Q: What is the starting design, and how does it sit on its target?

A: It is a 70-residue minibinder against a Macro domain-containing protein from Pseudoprevotella muciniphila. Every structure and outcome here comes from computer prediction, not from an assay.

Q: Here is the target: MYLSSRNFFYDEEELKGRVTPDTITSLQPDEVFVFGSDMNGIHDGGAAAYAVRHFGAIRGRGEGPQGQSYAIPTTSCSFMETHLAIENFIEHARMLPDTRFYVTRIGCGNAGYTDEQIAPLFVEAMSIPNIYLPKSFIDILLRGA

And the starting binder: MTREERRERIRRQAAIHMEYMQRLFDRGREALEAKGGPMTEADRRYFDHIRELAAAFYRETDEKLRAALQ

The two are predicted to dock like this:
């Protein structure tokens, strides 16, 4: 992906308001549930199983849009593959500015990553107003070095 | 917001982004080491991608700081 013309600057108060709800049981038509998946699309537990039941996720599809959901692989793949999948997600969301994406704490369940390991992968999302992030990821991203 | 306050905000956000870019590079290197074996062409393209992303952040920061001097 050619990245030479990106805007990565953000308004801190606006970003603090872009928090993914802790519990998502329904979606408006322009909202998408972003969940962590097995690379092979097993979708048998956690957020993936919920997305199959409620938001149109597709078993066998480990990455990308499916119904009113988006899968980001975090198990059965390397950290580098997860990072590239997050990059793919961010570009997808950038191209759909009228769709709101609710990112969950992907990778922080069965995949065994900590919030501190995953949140930095979303640094580019800080400036993208239709990407919502877990509160913990926003808090981590706003901490100064 | 004064001109100086705007420039300082730009510098702060840029420093945060570059710190996280460095952490992402380090995490990628750790993952490569844990995978073992020789560096593949896919591994090389991954690190080239990370360097390109960091360069894009640097270019935009420089552009924003220059614009803030006007």
């Amino acid at each position: 992906m050619y990245l030479s013309s990106r805007n990565f600057f953000y308004d801190e108060e606006e970003l603090k308001g872009r928090v993914t709800p802790d519990t998502i049981t329904s979606l408006q038509p322009d909202e998408v549930f972003v969940f962590g998946s097995d690379m092979n699309g097993i979708h048998d537990g956690g957020a993936a199983a919920y997305a199959v039941r409620h938001f149109g996720a597709i078993r066998g599809r480990g990455e990308g849009p499916q119904g009113q959901s988006y899968a980001i692989p975090t198990t059965s793949c390397s950290f580098m593959e997860t990072h590239l999948a997050i990059e793919n997600f961010i570009e997808h969301a950038r191209m759909l500015p009228d769709t709101r994406f609710y990112v969950t704490r992907i990778g922080c369940g069965n995949a065994g990553y900590t919030d501190e390991q995953i949140a930095p992968l979303f640094v580019e999302a800080m400036s993208i107003p239709n990407i919502y992030l877990p509160k913990s990821f926003i808090d981590i991203l706003l901490r100064g070095a | 917001m004064t001109r100086e306050e705007r420039r300082e905000r730009i510098r702060r956000q840029a420093a945060i982004h570059m710190e996280y870019m460095q952490r992402l590079f380090d995490r990628g290197r750790e993952a490569l080491e844990a995978k073992g074996g020789p560096m593949t062409e896919a591994d090389r393209r991954y690190f080239d991608h990370i360097r390109e992303l960091a360069a894009a952040f640097y270019r935009e920061t420089d552009e924003k700081l220059r614009a803030a001097l006007q």

Which parts meet?

A: The binder's first helix runs from the target's Phe8–Tyr10 loop past Val123 and Pro120 to Phe79. Its second lies against target Met80, His83 and Leu84 and returns to that loop.

Q: Does R9Y/R59Y tend to improve or spoil binding?

A: It is predicted to spoil it, and no reliable complex emerges. Binder Arg9 had hydrogen-bonded to the backbone of target Tyr10, while Arg59 only grazed target Ser4. Either mutation could be responsible.

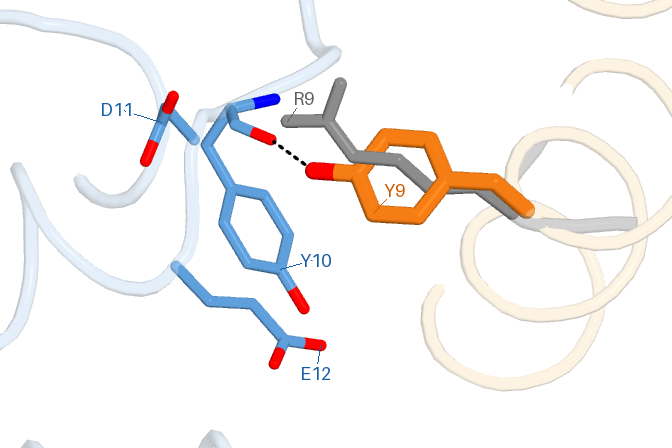
R9Y near target Tyr10, Asp11 and Glu12, with the old side chain gray, the new one orange and the target blue. These views use one predicted model apiece and draw its polar contacts as dashes; some don't hold up in repeat predictions, and the text doesn't count them.

Q: What's the verdict on L24I/A56E?

A: Favourable: predicted binding improves greatly, making this the current lead. Binder Ile24 keeps leucine's contacts with target His83, Pro120 and Leu121. Where Ala56 touched target Leu3, Glu56 meets target Phe8 and forms a salt bridge with Arg6. Charge pairing and a better-fitting branched side chain may each contribute.

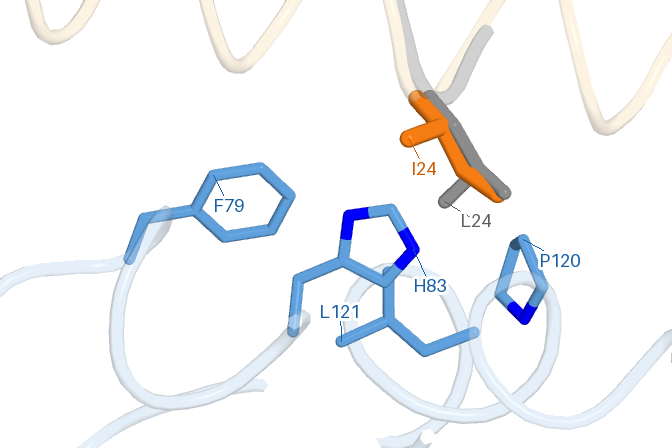
L24I beside target Phe79, His83, Pro120 and Leu121.

Q: Might I24L/H49L be expected to bind more poorly, or better?

A: Much poorer binding is expected. Binder Leu24 touches the same residues as isoleucine, while Leu49 loses histidine's hydrogen bond to target Glu87. A greasy group beside a carboxylate is plausibly costly, though the reversal at 24 may matter too.

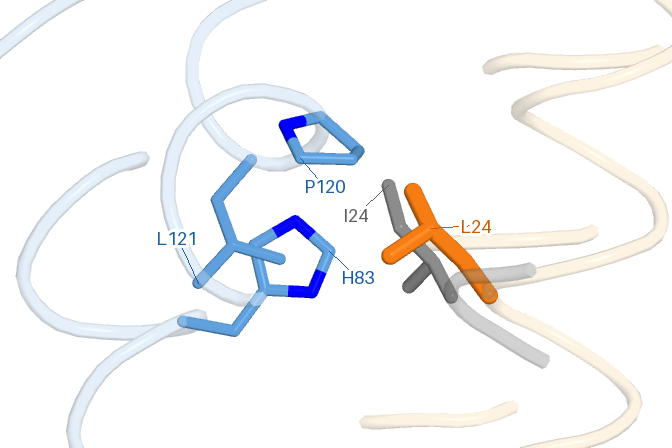
I24L beside target His83, Pro120 and Leu121.

Q: Rate R12E/I24L as positive, negative or null for affinity.

A: Strongly negative, most likely, with no dependable binding mode. In the current lead, binder Arg12 touches target Ala145 and Ile24 rests against target Pro120 and Leu121. This candidate cannot separate the charge reversal from the shape change.

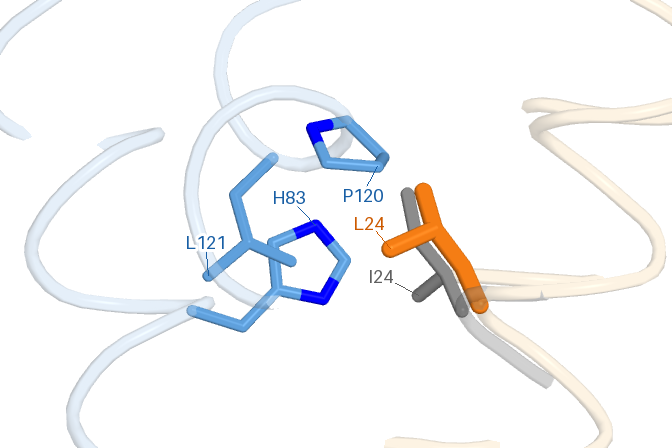
I24L with target His83, Pro120 and Leu121.

Q: Does Y46L strengthen binding?

A: No, predicted binding gets far weaker, and the binder's placement becomes uncertain. Its Tyr46 lay against target Met80, His83 and Leu84 and hydrogen-bonded to His83. Leucine has neither ring nor hydroxyl, suggesting that hydrophobicity alone is insufficient here.

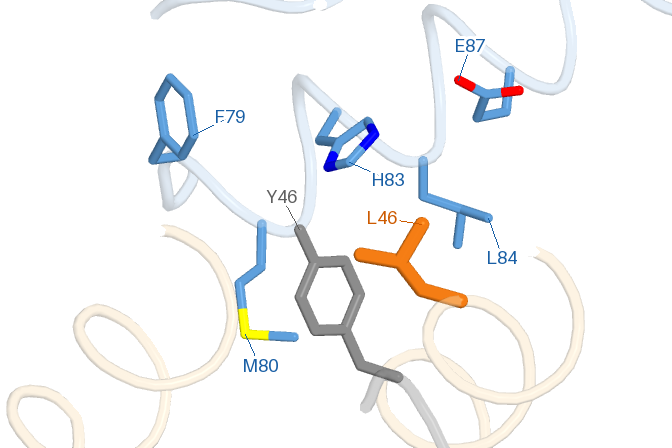
Y46L among target Phe79, Met80, His83, Leu84 and Glu87.

Q: What verdict would you give L53K?

A: Favourable; modelled binding goes up, and this becomes the current lead. Binder Leu53 only brushed a charged patch, whereas lysine forms salt bridges with target Glu87 and Glu124. These apparently outweigh the nearby positive charge of target Arg6.

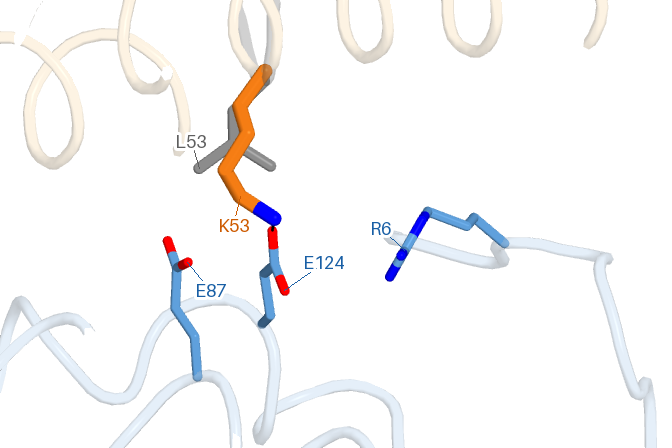
L53K among target Arg6, Glu87 and Glu124.

Q: Is I50V likely to improve or spoil binding?

A: Neither, by prediction, so the current lead stays. Both binder side chains merely skim target His83, so the lost methyl group probably contributed little.

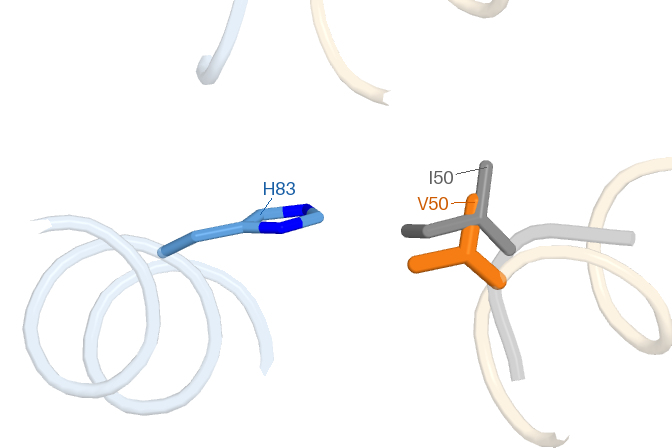
I50V near target His83.

Q: And the verdict on R9Y/G28E?

A: Unfavourable, with much weaker predicted binding and no trustworthy pose. Binder Arg9 has no stable target contact in the current lead, and Gly28 lies just at target Phe79 and Met80. Glutamate might crowd that hydrophobic spot, but R9Y has now featured in both of its candidates' setbacks without being isolated.

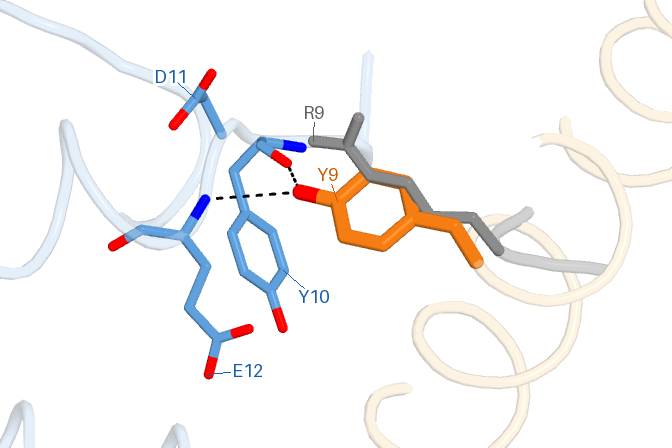
R9Y near target Tyr10, Asp11 and Glu12.

Q: How might R27K/F57Y be expected to bind?

A: More poorly, the prediction says. Binder Lys27 keeps arginine's contact with target Phe79 but loses Gln117. Tyr57 stays against target Phe8, giving up Phe9 and hydrogen-bonding to Glu124. An added hydrogen bond is no guarantee of a gain, though either mutation could carry the cost.

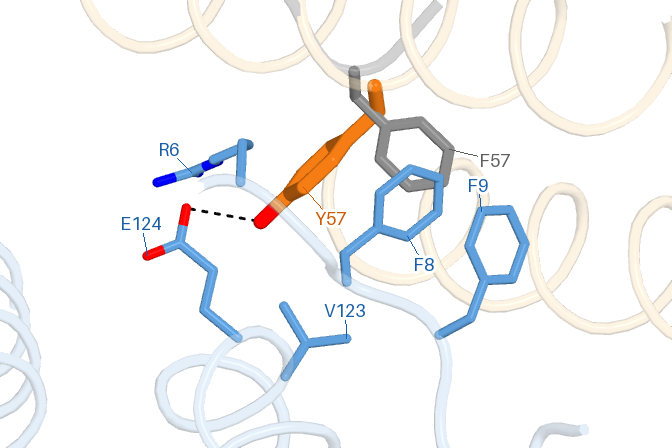
F57Y among target Arg6, Phe8, Phe9, Val123 and Glu124.

Q: Rate R27T for affinity.

A: Null, most likely. Binder Thr27 retains target Phe79 and loses Gln117, and the salt bridge from binder Glu56 to target Arg6 also disappears. Neither loss seems decisive, and the current lead stands.

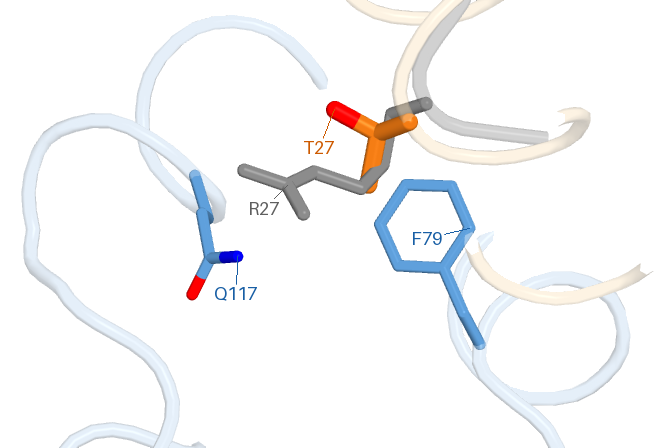
R27T beside target Phe79 and Gln117.

Q: Does I10M/I24W strengthen binding?

A: No, computed binding stays about the same, so neither is kept. Binder Met10 touches target Phe9, as isoleucine did. Trp24 keeps target His83, trades Leu121 for Val123 and hydrogen-bonds to the Pro120 backbone. There seems to be room for a large ring.

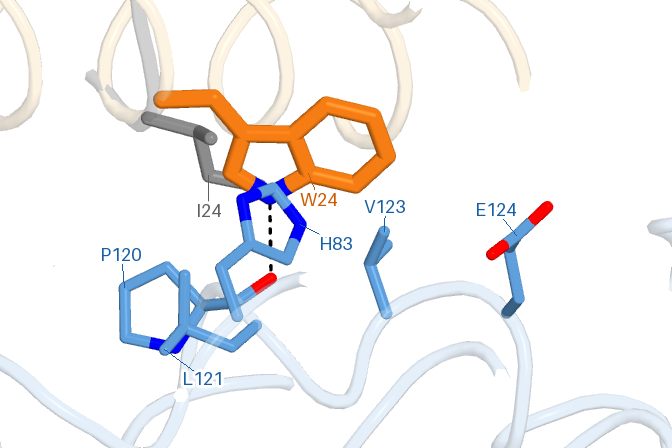
I24W among target His83, Pro120, Leu121, Val123 and Glu124.

Q: What verdict would you give Y20N/E60A?

A: Favourable; predicted binding rises, giving a new current lead. Binder Asn20 keeps tyrosine's contacts with target Val123 and Leu141, including the Leu141 backbone hydrogen bond, but loses Pro120 and the bond to Ile140. Binder Arg23 now reaches target Pro120, and Glu19 meets Gly144, while Lys53 lets go of Glu87. Binder Ala60 still touches target Phe8. Smaller side chains may let the helices settle better, though neither mutation is isolated.

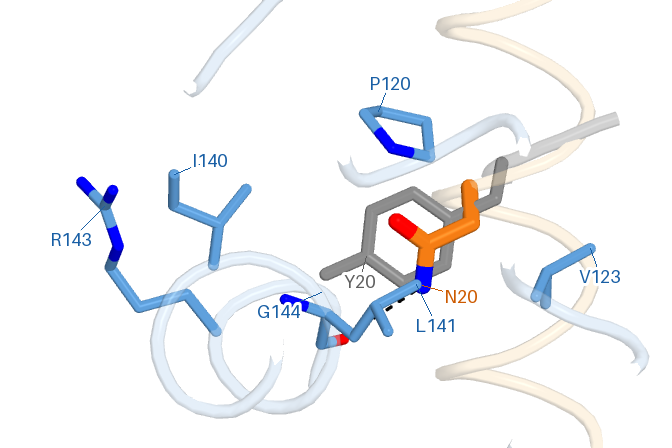
Y20N near target Pro120, Val123, Ile140, Leu141 and Gly144.

Q: On this lead, does R27T tend to improve or spoil binding?

A: It seems to do neither in the prediction. Binder Thr27 now keeps both target Phe79 and Gln117, again suggesting that arginine's charge is dispensable.

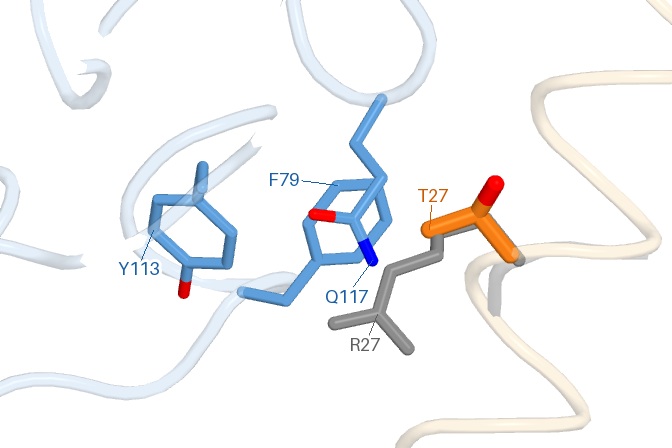
R27T near target Phe79, Tyr113 and Gln117.

Q: What's the verdict on R12E?

A: Neutral; predicted binding is essentially unchanged. Binder Arg12 forms a salt bridge with the target's Glu12 in this lead, whereas glutamate finds no lasting partner. That bridge appears optional. This points toward I24L in the earlier R12E/I24L setback, although the lead has since changed.

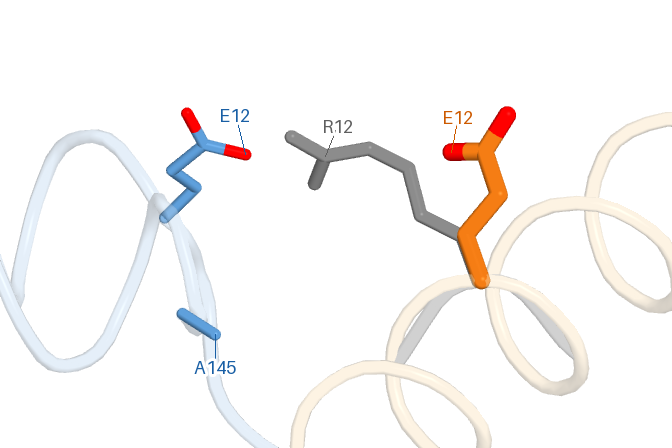
R12E near the target's Glu12 and Ala145.

Q: Might F57I be expected to bind more poorly, or better?

A: Binding should be similar. Binder Ile57 keeps phenylalanine's contact with target Phe8 and loses Phe9, so a nonpolar side chain without a ring seems adequate.

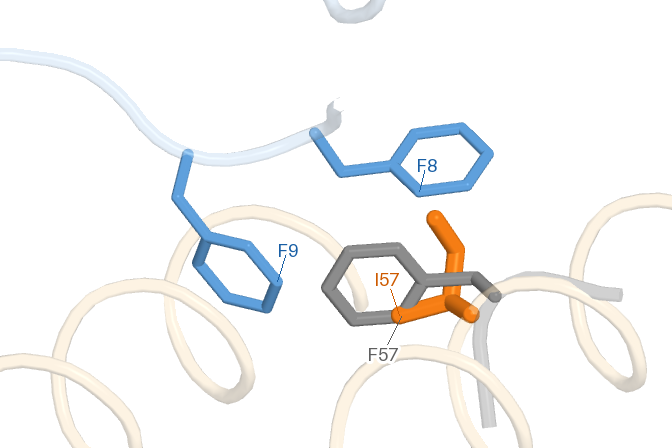
F57I beside target Phe8 and Phe9.

Q: Rate D43E for affinity.

A: Null, most likely. The longer binder Glu43 reaches target Met80, which aspartate hardly met, while binder Ala31 loses target Phe79. The changes may offset each other.

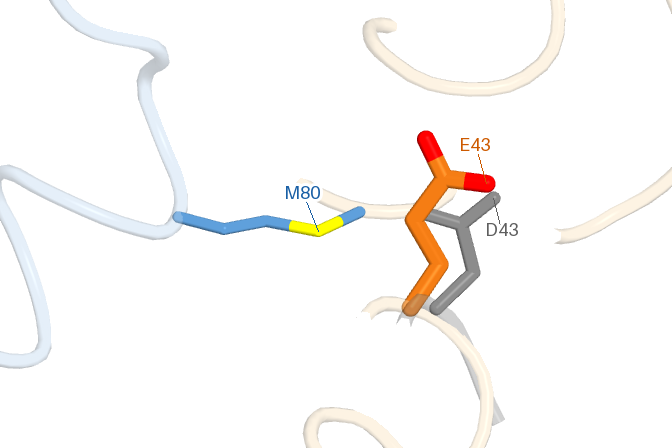
D43E beside target Met80.

Q: Does A15L/R27I strengthen binding?

A: No, modelled binding stays about level. Binder position 15 makes no consistent contact with either side chain, and Ile27 preserves arginine's contacts with target Phe79 and Gln117.

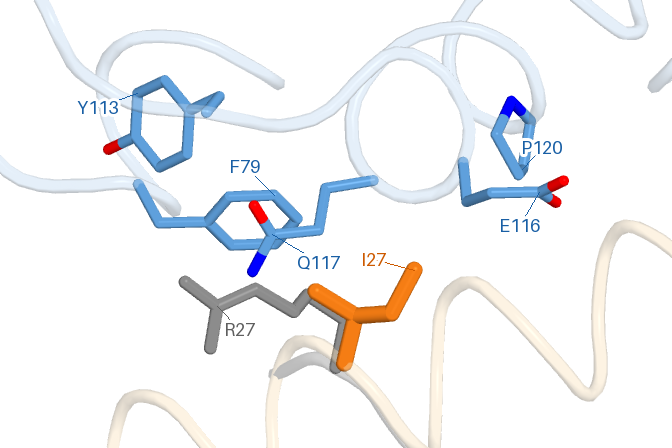
R27I near target Phe79, Tyr113, Gln117 and Pro120.

Q: What verdict would you give I24L/Y46A?

A: Unfavourable; predicted binding goes down. Binder Leu24 keeps target Leu121 but swaps Pro120 for His83. Ala46 still touches target Met80, His83 and Leu84, without the His83 hydrogen bond. Losing tyrosine's ring and hydroxyl plausibly hurts, as with Y46L, though I24L may contribute.

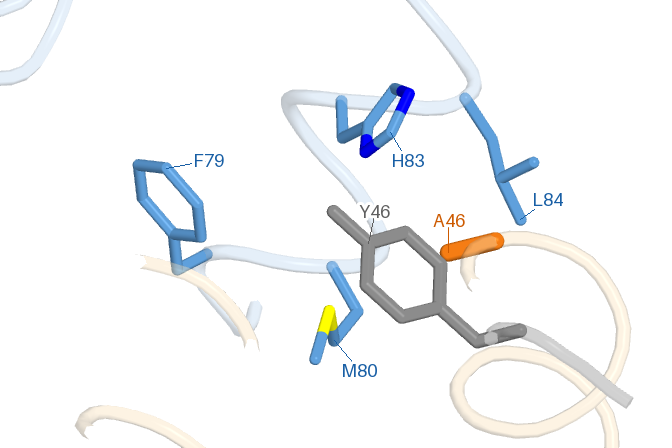
Y46A among target Phe79, Met80, His83 and Leu84.

Q: Which design comes out best?

A: The one carrying Y20N/L24I/L53K/A56E/E60A. It has a confidently modelled interface and is predicted to bind far better than the start.

Its sequence is: MTREERRERIRRQAAIHMENMQRIFDRGREALEAKGGPMTEADRRYFDHIREKAAEFYRATDEKLRAALQ

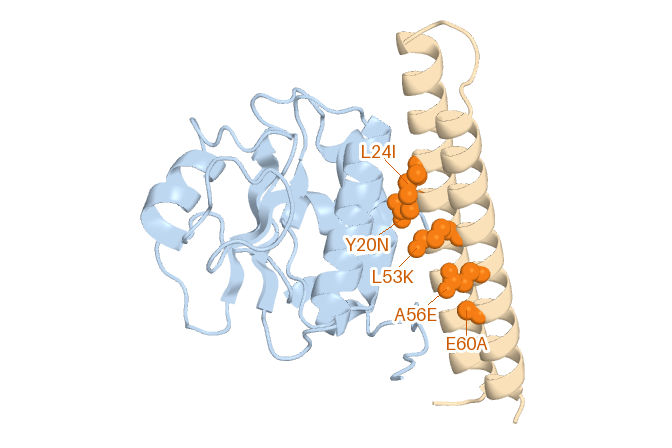
The final complex, with the target pale blue, the binder pale orange and the side chains changed from the start as orange spheres.

Q: What does this target want from a binder?

A: The predictions favour tyrosine at binder position 46, against target Met80, His83 and Leu84, and lysine at 53, within reach of target Glu124. These have support from single mutations.

Paired mutations suggest isoleucine at binder 24 against target Pro120 and Leu121, a hydrogen-bonding histidine at 49 for target Glu87, asparagine at 20 for the target Leu141 backbone, and glutamate at 56 and alanine at 60 by target Phe8. Nonpolar side chains at binder 10 and 57 cover the target's aromatic loop, while 12, 27, 43 and 50 tolerate some change.

The predictions argue most clearly against replacing binder Tyr46 with a smaller aliphatic residue. They also discourage returning to Leu24 and, less firmly, introducing Tyr9, Glu28, Leu49 or the Lys27/Tyr57 pair, all of which appear only in combinations.